Designing a minibinder against an ArpU family regulator

The target is an ArpU family phage packaging/lysis transcriptional regulator from Ligilactobacillus.

Target sequence: MNDKEKEIIKQVKRFFYKDYPKYKQLSVFADLSSVNFDGVKSSSNINHQEQRMVKAIEAKNIVEMVNTIIDNICDSRYKTILKKCYLQNVPKWQVENELMYSHSTFYKLQNEALLLFAELFNKIIEVTI

Starting binder, a 63-residue minibinder with two helices: MSSIEELLEENKKIRKEVKEEVKRIFKKNGIDDKEFFEAVMRALSIAILLILLKEYFEKQKKQ

Computed backbone of the complex, before any changes:
């Protein structure tokens, strides 16, 4: 695995560890705010509320995009590892046991899954955002 | 994956059209907040991309 691939894996792990939980938290606000939007009107406080709402909608769509990419991965081993380890936060040792993988096989498949996810996610998101 | 490149080009075209409409709406409602405009545009661009991506994967399933 070359240095570029190692850096990509580091960036994807950082996204799942730091960014994705924040997007998931914010996305809940988008669901709640759909009920109250009509009552909010023109003041400086309303402008802050509108900005929070737009950011929540963005977060909801990012979460859905991550889910869409992972759901459309053909290899079930990569899909399962990504869902359990990074979306559901199942401990890696438990996933290894459930899938009956050795530690070395799991590590190899995990890195391959992260690179595959990054190929789709970084190419699409980096150009748009 | 030449289809992905086409998806990104279509996203860019749609985003350009949506940007003009958002400008019109902001002007009509007296909204002159550059940071808010950019946040709205980013949220819409991601939404458009999500729609196009879902269509792309649906086409892959039919092939």
């Amino acid at each position: 695995m070359n240095d570029k691939e190692k850096e990509i894996i580091k960036q994807v792990k950082r996204f799942f560890y730091k960014d994705y939980p924040k997007y998931k938290q914010l996305s809940v606000f988008a669901d709640l705010s759909s009920v109250n939007f009509d009552g909010v009107k023109s003041s400086s406080n309303i402008n802050h509320q509108e900005q929070r709402m737009v950011k929540a909608i963005e977060a909801k769509n990012i979460v859905e995009m991550v889910n869409t990419i992972i759901d459309n991965i053909c290899d079930s081993r990569y899909k399962t590892i990504l869902k359990k380890c990074y979306l559901q936060n199942v401990p890696k040792w438990q996933v290894e046991n459930e899938l009956m993988y050795s530690h070395s096989t799991f590590y190899k498949l995990q890195n391959e899954a992260l690179l595959l996810f990054a190929e789709l996610f970084n190419k699409i998101i980096e150009v748009t955002i | 994956m030449s289809s992905i490149e086409e998806l990104l080009e279509e996203n860019k075209k749609i985003r350009k059209e949506v940007k003009e409409e958002v400008k019109r709406i902001f002007k009509k409602n007296g909204i002159d907040d550059k940071e808010f405009f950019e946040a709205v545009m980013r949220a819409l661009s991601i939404a458009i991309l999500l729609i196009l991506l879902k269509e792309y994967f649906e086409k892959q399933k039919k092939q």

The site is helical and spans two stretches of the target, Glu50 to Asn72 and Leu120 to Thr128. Every structure and change in binding described here is a computational prediction, not an experimental observation. Each mutant is made from the parent, meaning the best design so far, and is compared with it. Replacements are always in the binder, and the residues they contact are the target's.

1. Problem: Binder Ala39 only grazes target Val54. What does p.Ala39Leu do? Solution: It is predicted to boost binding greatly, and this mutant becomes the parent. Leu39 rests against target Gln51, Val54 and Lys55. The longer side chain probably covers nonpolar surface that a methyl group cannot reach, including the carbon stems of the two polar residues.

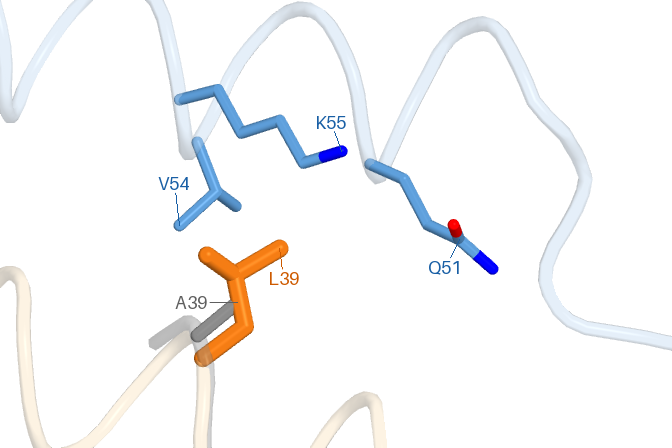
Close-up of p.Ala39Leu, with the old side chain in gray, the new one in orange and target Gln51, Val54 and Lys55 in blue. In every panel, a dashed line is a polar contact in that particular model; only those that persist from model to model count as bonds in the text.

2. Problem: Binder Asn11 brushes target Thr128, Lys19 has no lasting contact, and Leu49 lies against target Ile124. How does p.Asn11His/p.Lys19Glu/p.Leu49Ala fare? Solution: It ranks far higher, and all three replacements pass into the parent. His11 meets target Val127, Ala49 sits lightly by target Met65, Ile124 and Thr128, and binder Ser45 gains packing and a hydrogen bond to the backbone of Thr128. A smaller residue at 49 may let the helix settle closer, though no replacement can be credited individually.

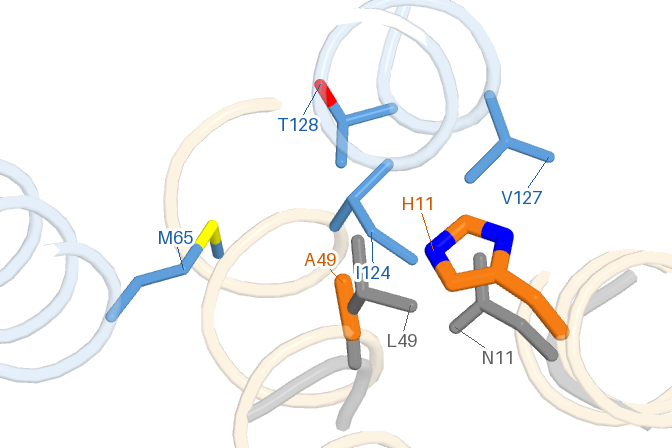
p.Leu49Ala and p.Asn11His beside target Met65, Ile124, Val127 and Thr128.

3. Problem: Binder Leu8, Val40 and Ala43 contact target Val127, Val54 and Glu58, respectively. What follows from p.Leu8Phe/p.Val40Lys/p.Ala43Gly? Solution: The mutant ranks lower, so the parent stays. Phe8 spreads across target Lys123, Ile124 and Val127, but Lys40 and Gly43 hardly reach the target. Looser packing, along with glycine's tendency to destabilize helices, may outweigh the ring's added contacts.

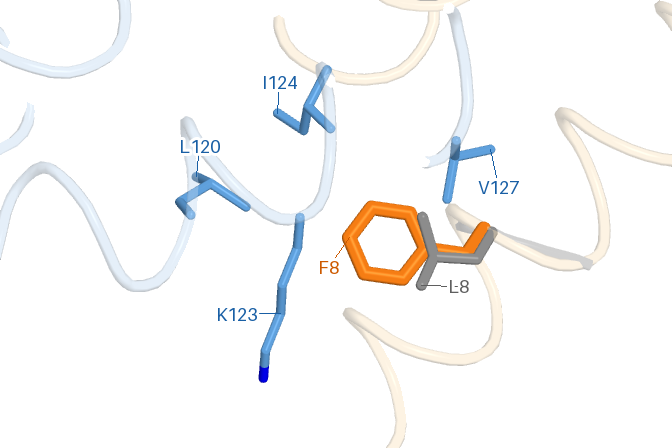
p.Leu8Phe beside target Leu120, Lys123, Ile124 and Val127.

4. Problem: Binder Phe36 covers target Glu50, Gln51 and Val54; Arg42 forms a salt bridge with target Glu58; and Ile46 sits among target Glu58, Asn61, Ile62 and Thr128. What about p.Phe36Lys/p.Arg42Tyr/p.Ile46Phe? Solution: By the model, it is far less likely to bind. No reliable bound arrangement emerges, so contacts cannot explain the result. Removing a charge pair and crowding two rings together are possible causes.

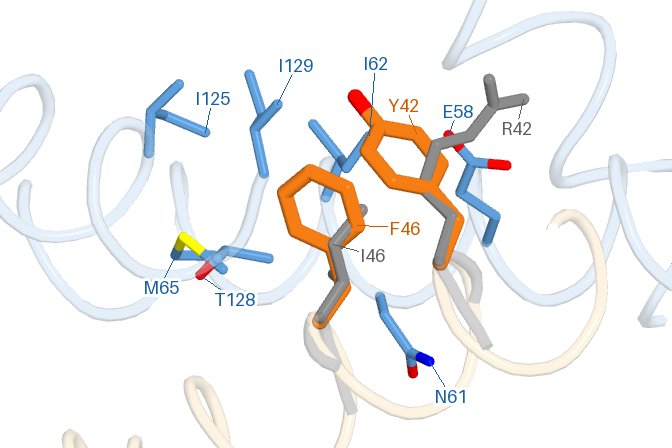
p.Ile46Phe and p.Arg42Tyr near target Glu58, Asn61, Ile62 and Thr128.

5. Problem: Binder His11 touches target Val127, Leu39 covers target Gln51, Val54 and Lys55, and Lys54 pairs with target Glu64. Where does p.His11Tyr/p.Leu39Lys/p.Lys54Ile rank? Solution: It ranks far lower. Tyr11 hydrogen-bonds to the backbone of target Val127, but Lys39 and Ile54 make only glancing contact, and binder Ser45 loses its hydrogen bond. Giving up both the leucine's packing and the salt bridge probably costs more than tyrosine returns.

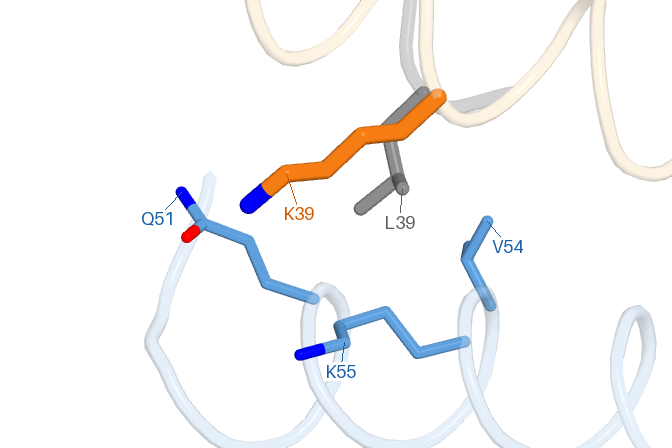
p.Leu39Lys beside target Gln51, Val54 and Lys55.

6. Problem: Binder Ile46 contacts target Glu58, Asn61, Ile62 and Thr128. What is the effect of p.Ile46Val? Solution: Predicted binding is essentially unchanged, and the parent keeps isoleucine. Val46 reaches the same four residues. Both side chains are nonpolar and branch at the beta carbon, which suggests that this shape matters more than isoleucine's extra carbon.

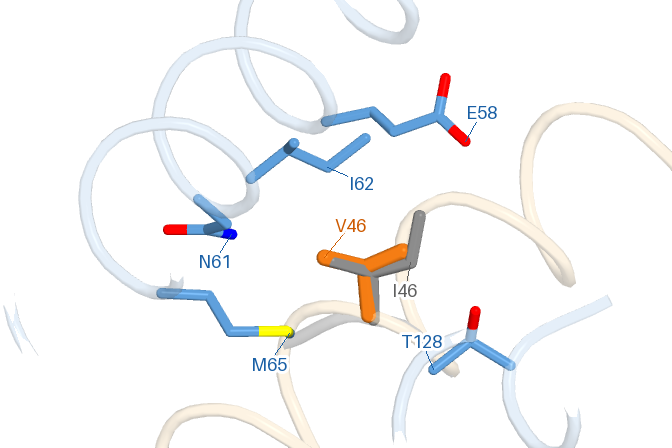
p.Ile46Val among target Glu58, Asn61, Ile62, Met65 and Thr128.

7. Problem: Binder Ile4 touches target Leu120, Phe36 covers target Glu50, Gln51 and Val54, and Ser45 hydrogen-bonds to target Thr128. How does p.Ile4Thr/p.Phe36Leu/p.Ser45Thr compare? Solution: It is expected to hurt binding badly. Thr4 shifts to target Lys123, Leu36 misses target Val54, and Thr45 touches Thr128 without the hydrogen bond. Threonine's extra methyl may turn its hydroxyl away, although the three effects cannot be separated.

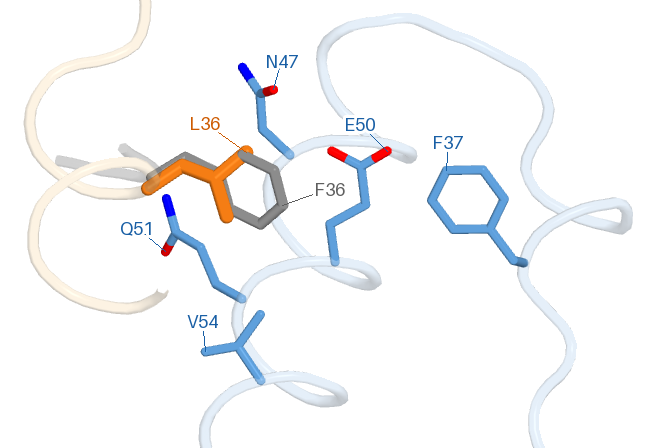
p.Phe36Leu near target Glu50, Gln51 and Val54.

8. Problem: Binder Ser45 and Ile46 both meet target Thr128, with Ile46 also on Glu58, Asn61 and Ile62, while Lys61 skims target Asn72. What does p.Ser45Leu/p.Ile46Tyr/p.Lys61Leu bring? Solution: It is predicted to diminish binding sharply. Leu45 has no hydroxyl to donate, Leu61 finds no steady partner, and Tyr46 extends to target Met65 and Ile125. Some contacts appear elsewhere, but binder Leu50 and Lys54 lose packing on target Asn61 and Glu64, suggesting that the added bulk shifts the helix.

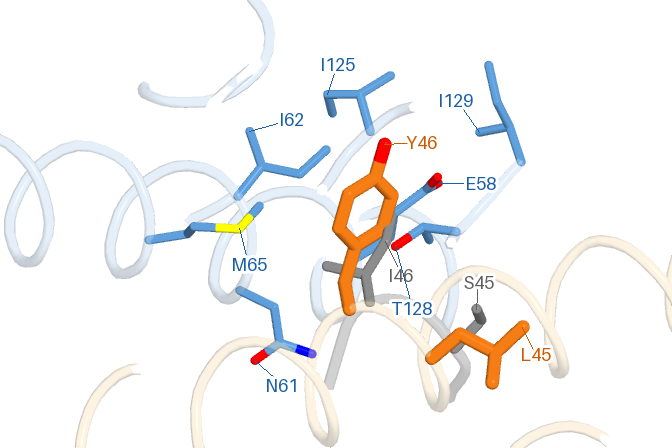
p.Ile46Tyr and p.Ser45Leu near target Ile62, Met65, Ile125 and Thr128.

9. Problem: Binder Arg42 and Lys54 form salt bridges with target Glu58 and Glu64, and Ala47 grazes target Asn61. What happens with p.Arg42Phe/p.Ala47Val/p.Lys54Val? Solution: The mutant ranks far below the parent. The model cannot place it with confidence, leaving no contacts to inspect. A plausible cause is that both target glutamates lose their positive partners.

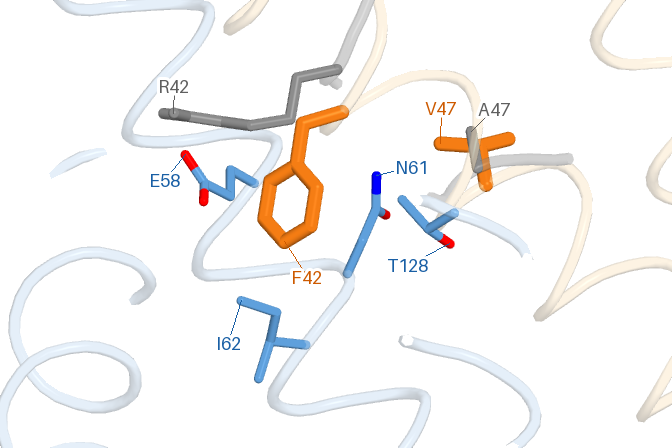
p.Arg42Phe and p.Ala47Val beside target Glu58, Asn61, Ile62 and Thr128.

10. Problem: Binder Phe36 lies around target Gln51, Ser45 bonds to target Thr128, and Phe57 covers target Thr68, Ile69, Asn72 and Leu120. How does p.Phe36Thr/p.Ser45Thr/p.Phe57His perform? Solution: The model finds it much less likely to bind and gives no dependable complex. Exchanging large nonpolar rings for smaller polar groups may loosen both ends of the second helix, but there are no contacts to confirm this.

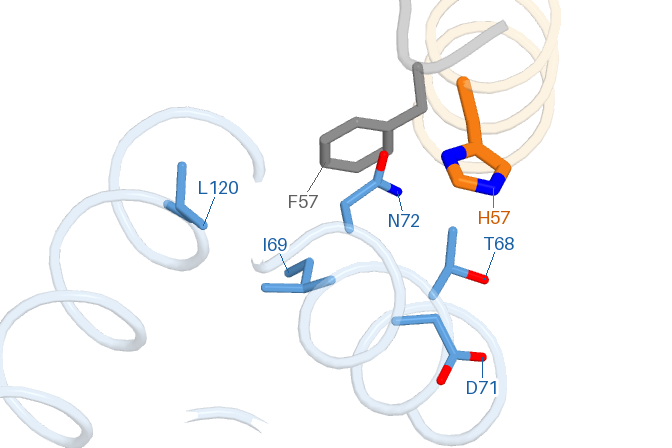
p.Phe57His near target Thr68, Ile69, Asn72 and Leu120.

11. Problem: Binder Val40 touches target Val54, Ser45 bonds to target Thr128, and Leu53 rests on target Thr68, Ile69 and Leu120. What comes of p.Val40Tyr/p.Ser45Thr/p.Leu53Thr? Solution: Together they are expected to hurt considerably. Tyr40 reaches target Phe37, Thr45 again lacks the hydrogen bond, and Thr53 moves to target Met65 and Ile124. Binder Phe57 loses target Ile69 and Leu120, hinting that Leu53 and Phe57 work as one hydrophobic patch.

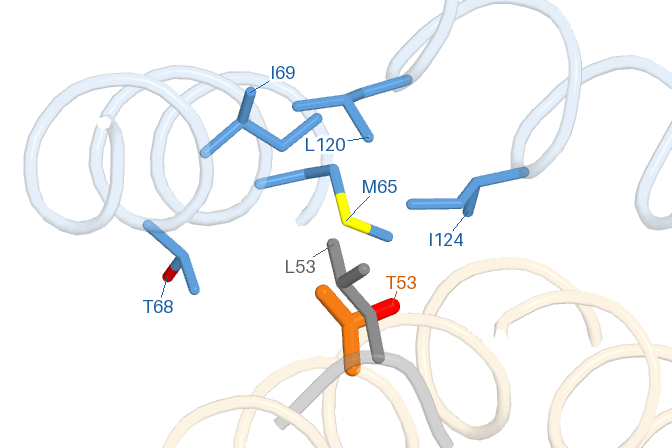
p.Leu53Thr among target Met65, Thr68, Ile69, Leu120 and Ile124.

12. Problem: Binder Leu39 covers target Gln51, Val54 and Lys55; Ala47 brushes target Asn61; and Ala49 skims target Met65, Ile124 and Thr128. Where does p.Leu39Ala/p.Ala47Ser/p.Ala49Val land? Solution: It ranks much lower. Ser47 hydrogen-bonds to Asn61 and Val49 presses on Ile124 and Thr128, but Ala39 scarcely reaches the target, and binder Ile46, Leu50 and Leu53 each lose a former partner. Undoing the first mutant's gain probably contributes, and valine may prop the helices apart.

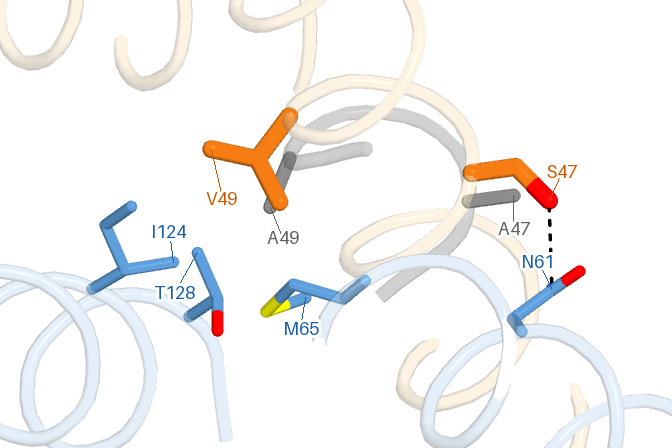
p.Ala49Val and p.Ala47Ser beside target Asn61, Met65, Ile124 and Thr128.

13. Problem: Binder Phe36 lies around target Gln51, Ser45 bonds to target Thr128, and Phe57 spans target Thr68, Ile69, Asn72 and Leu120. What about p.Phe36Lys/p.Ser45Asn/p.Phe57Tyr? Solution: It is predicted to diminish binding. Lys36 gains a hydrogen bond to target Asn47 and a salt bridge to target Glu50, and Asn45 preserves the backbone bond. However, Tyr57 misses Leu120, and binder Val40 and Ala43 lose their packing. The new polar links, competing with water, may not repay the lost nonpolar contact.

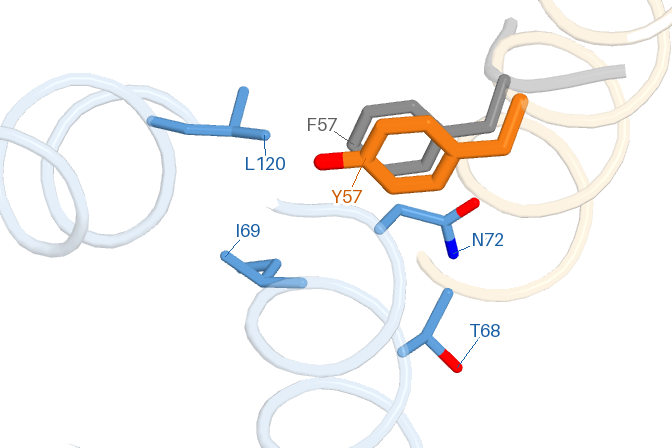
p.Phe57Tyr beside target Thr68, Ile69, Asn72 and Leu120.

14. Problem: Binder Phe36, Arg42 and Ser45 engage the target around Gln51, Glu58 and Thr128, respectively. What does p.Phe36His/p.Arg42Asn/p.Ser45Ile do? Solution: Binding becomes far less likely, by the model. His36 has no lasting contact, Asn42 cannot form the salt bridge, and Ile45 touches Thr128 without a hydrogen bond. Weakening three attachments along one helix probably adds up.

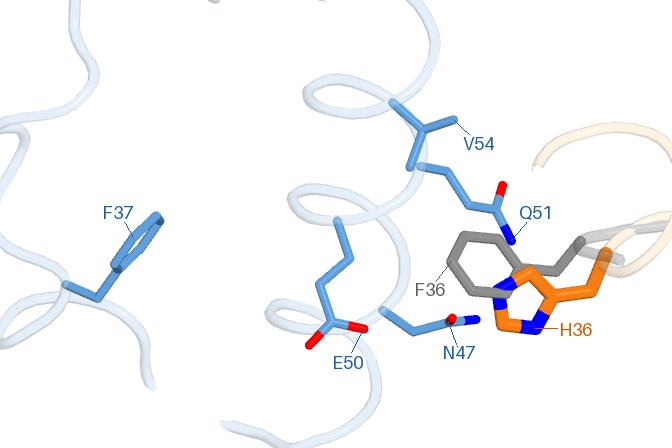
p.Phe36His near target Asn47, Glu50, Gln51 and Val54.

15. Problem: Binder Leu8 touches target Val127; Leu39 covers target Gln51, Val54 and Lys55; and Leu50 lies on target Asn61, Glu64 and Met65. How does p.Leu8Phe/p.Leu39Arg/p.Leu50Lys fare? Solution: It ranks far lower. Phe8 broadens its contacts, and Arg39 and Lys50 form salt bridges with target Glu58 and Glu64. Yet Arg39 sits near the like charge of target Lys55, and binder His11, Ser45 and Ile46 lose packing around target Val127 and Thr128. Repulsion and the cost of partly burying charges may outweigh the bridges.

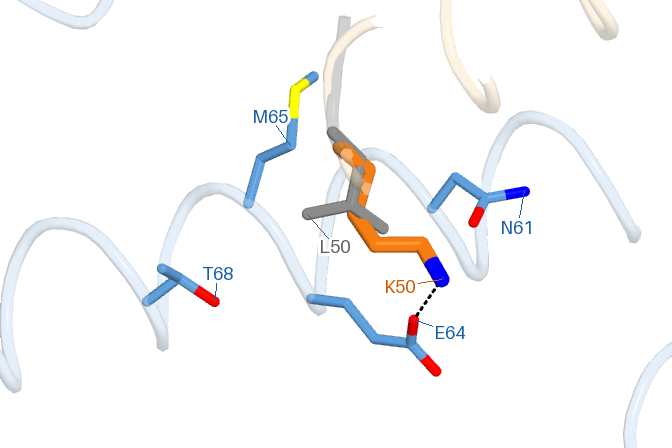
p.Leu50Lys beside target Asn61, Glu64, Met65 and Thr68.

16. Problem: Binder Asp33, in the loop, has no steady partner; Ala49 skims target Met65, Ile124 and Thr128; and Phe57 covers the patch around target Ile69. What follows from p.Asp33Ser/p.Ala49Glu/p.Phe57Met? Solution: The set is expected to hurt greatly. With no trustworthy bound structure, the reason is conjecture: Glu49 may force a charge into a tight, largely nonpolar space, while Met57 lacks the ring's broad face.

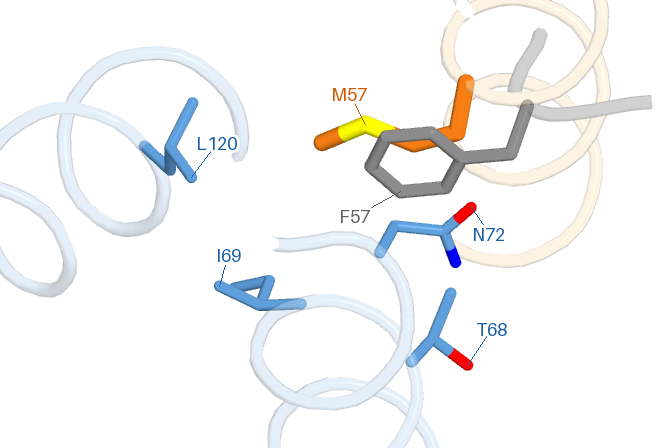
p.Phe57Met beside target Thr68, Ile69, Asn72 and Leu120.

17. Problem: Binder Ile46 sits among target Glu58, Asn61, Ile62 and Thr128. What is the effect of p.Ile46Arg? Solution: This single replacement is predicted to diminish binding greatly. Arg46 forms a salt bridge with Glu58 and a hydrogen bond with Thr128, and trades Asn61 for target Met65, so the contacts alone do not explain the drop. The space probably suits a compact nonpolar group better than a long, charged one that must shed water.

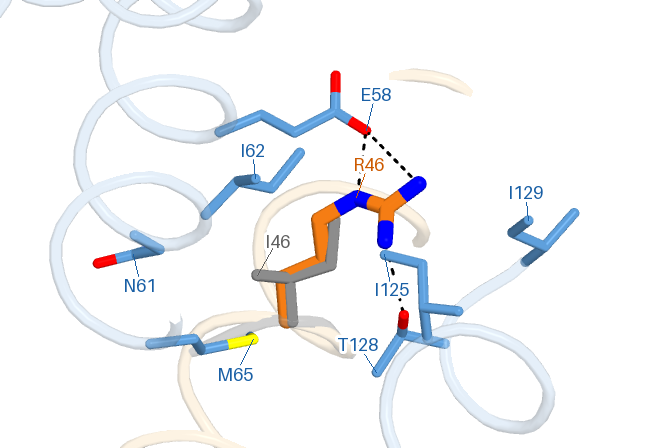
p.Ile46Arg among target Glu58, Asn61, Ile62, Met65 and Thr128.

18. Problem: Binder Met1 and Asp32 make no lasting target contact, while Phe36 covers target Glu50, Gln51 and Val54. How does p.Met1Pro/p.Asp32Glu/p.Phe36Tyr compare? Solution: It is expected to help binding and becomes the parent. Pro1 and Glu32 still have no steady partners, Tyr36 retains only Gln51, and binder Val40 leaves target Val54. These contacts do not account for the gain, and any of the three replacements could contribute.

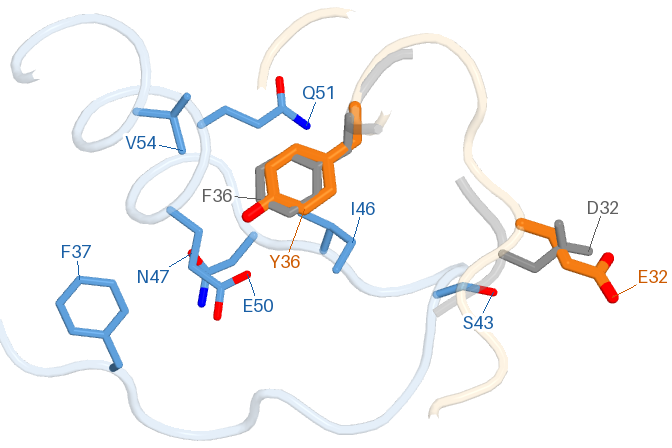
p.Phe36Tyr and p.Asp32Glu with target Phe37, Asn47, Glu50, Gln51 and Val54.

19. Problem: Binder Tyr36 touches target Gln51; Ile46 meets target Asn61, Ile62 and Thr128; and Phe57 covers target Thr68, Asn72 and Leu120. What happens with p.Tyr36Phe/p.Ile46Leu/p.Phe57Arg? Solution: It ranks far lower, and the parent stands. Its position on the target is too uncertain to read contacts from. Since earlier parents carry Phe36, suspicion falls more on the altered branching at 46 or the charge at 57.

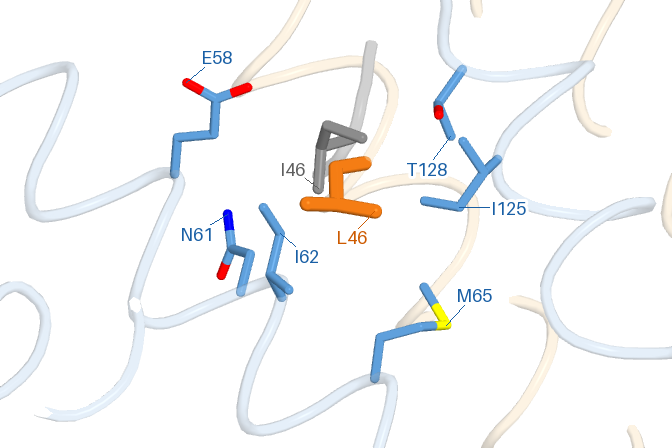
p.Ile46Leu among target Glu58, Asn61, Ile62 and Thr128.

The best design overall is mutant 18, which ranks far higher than the start and has a confidently predicted interface. It carries p.Met1Pro/p.Asn11His/p.Lys19Glu/p.Asp32Glu/p.Phe36Tyr/p.Ala39Leu/p.Leu49Ala.

Final sequence: PSSIEELLEEHKKIRKEVEEEVKRIFKKNGIEDKEYFELVMRALSIAIALILLKEYFEKQKKQ

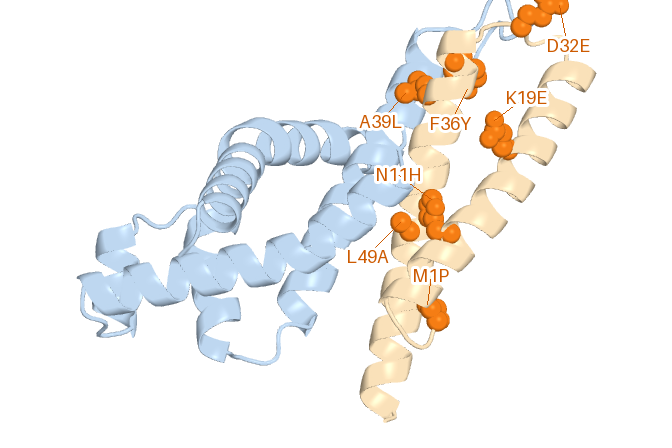
The whole final complex, with the target in pale blue, the binder in pale orange and side chains that differ from the start as orange spheres.

What does this target want from a binder? The predictions favor a nonpolar stripe along the binder's second helix. The clearest evidence, from single replacements, supports leucine at 39, against target Gln51, Val54 and Lys55, and isoleucine or valine at 46, against target Asn61, Ile62 and Thr128. Combined replacements suggest keeping binder Leu50 by target Met65, binder Leu53 and Phe57 around target Thr68, and tyrosine or phenylalanine at 36.

Beside that stripe, the favored designs pair binder Arg42 and Lys54 with target Glu58 and Glu64, keep position 49 as small as alanine, and use Ser45 to hydrogen-bond to the backbone of target Thr128. From the first helix, binder Ile4, Leu7, Leu8, His11 and Lys12 cover the target stretch from Leu120 to Thr128.

The predictions disfavor arginine at 46 and, less certainly, rings at 46, charges at 39, 49, 50 or 57, threonine or nonpolar residues at 45, and removal of the flanking salt bridges. On this surface, a new polar contact is seldom predicted to repay the loss of well-fitted nonpolar packing.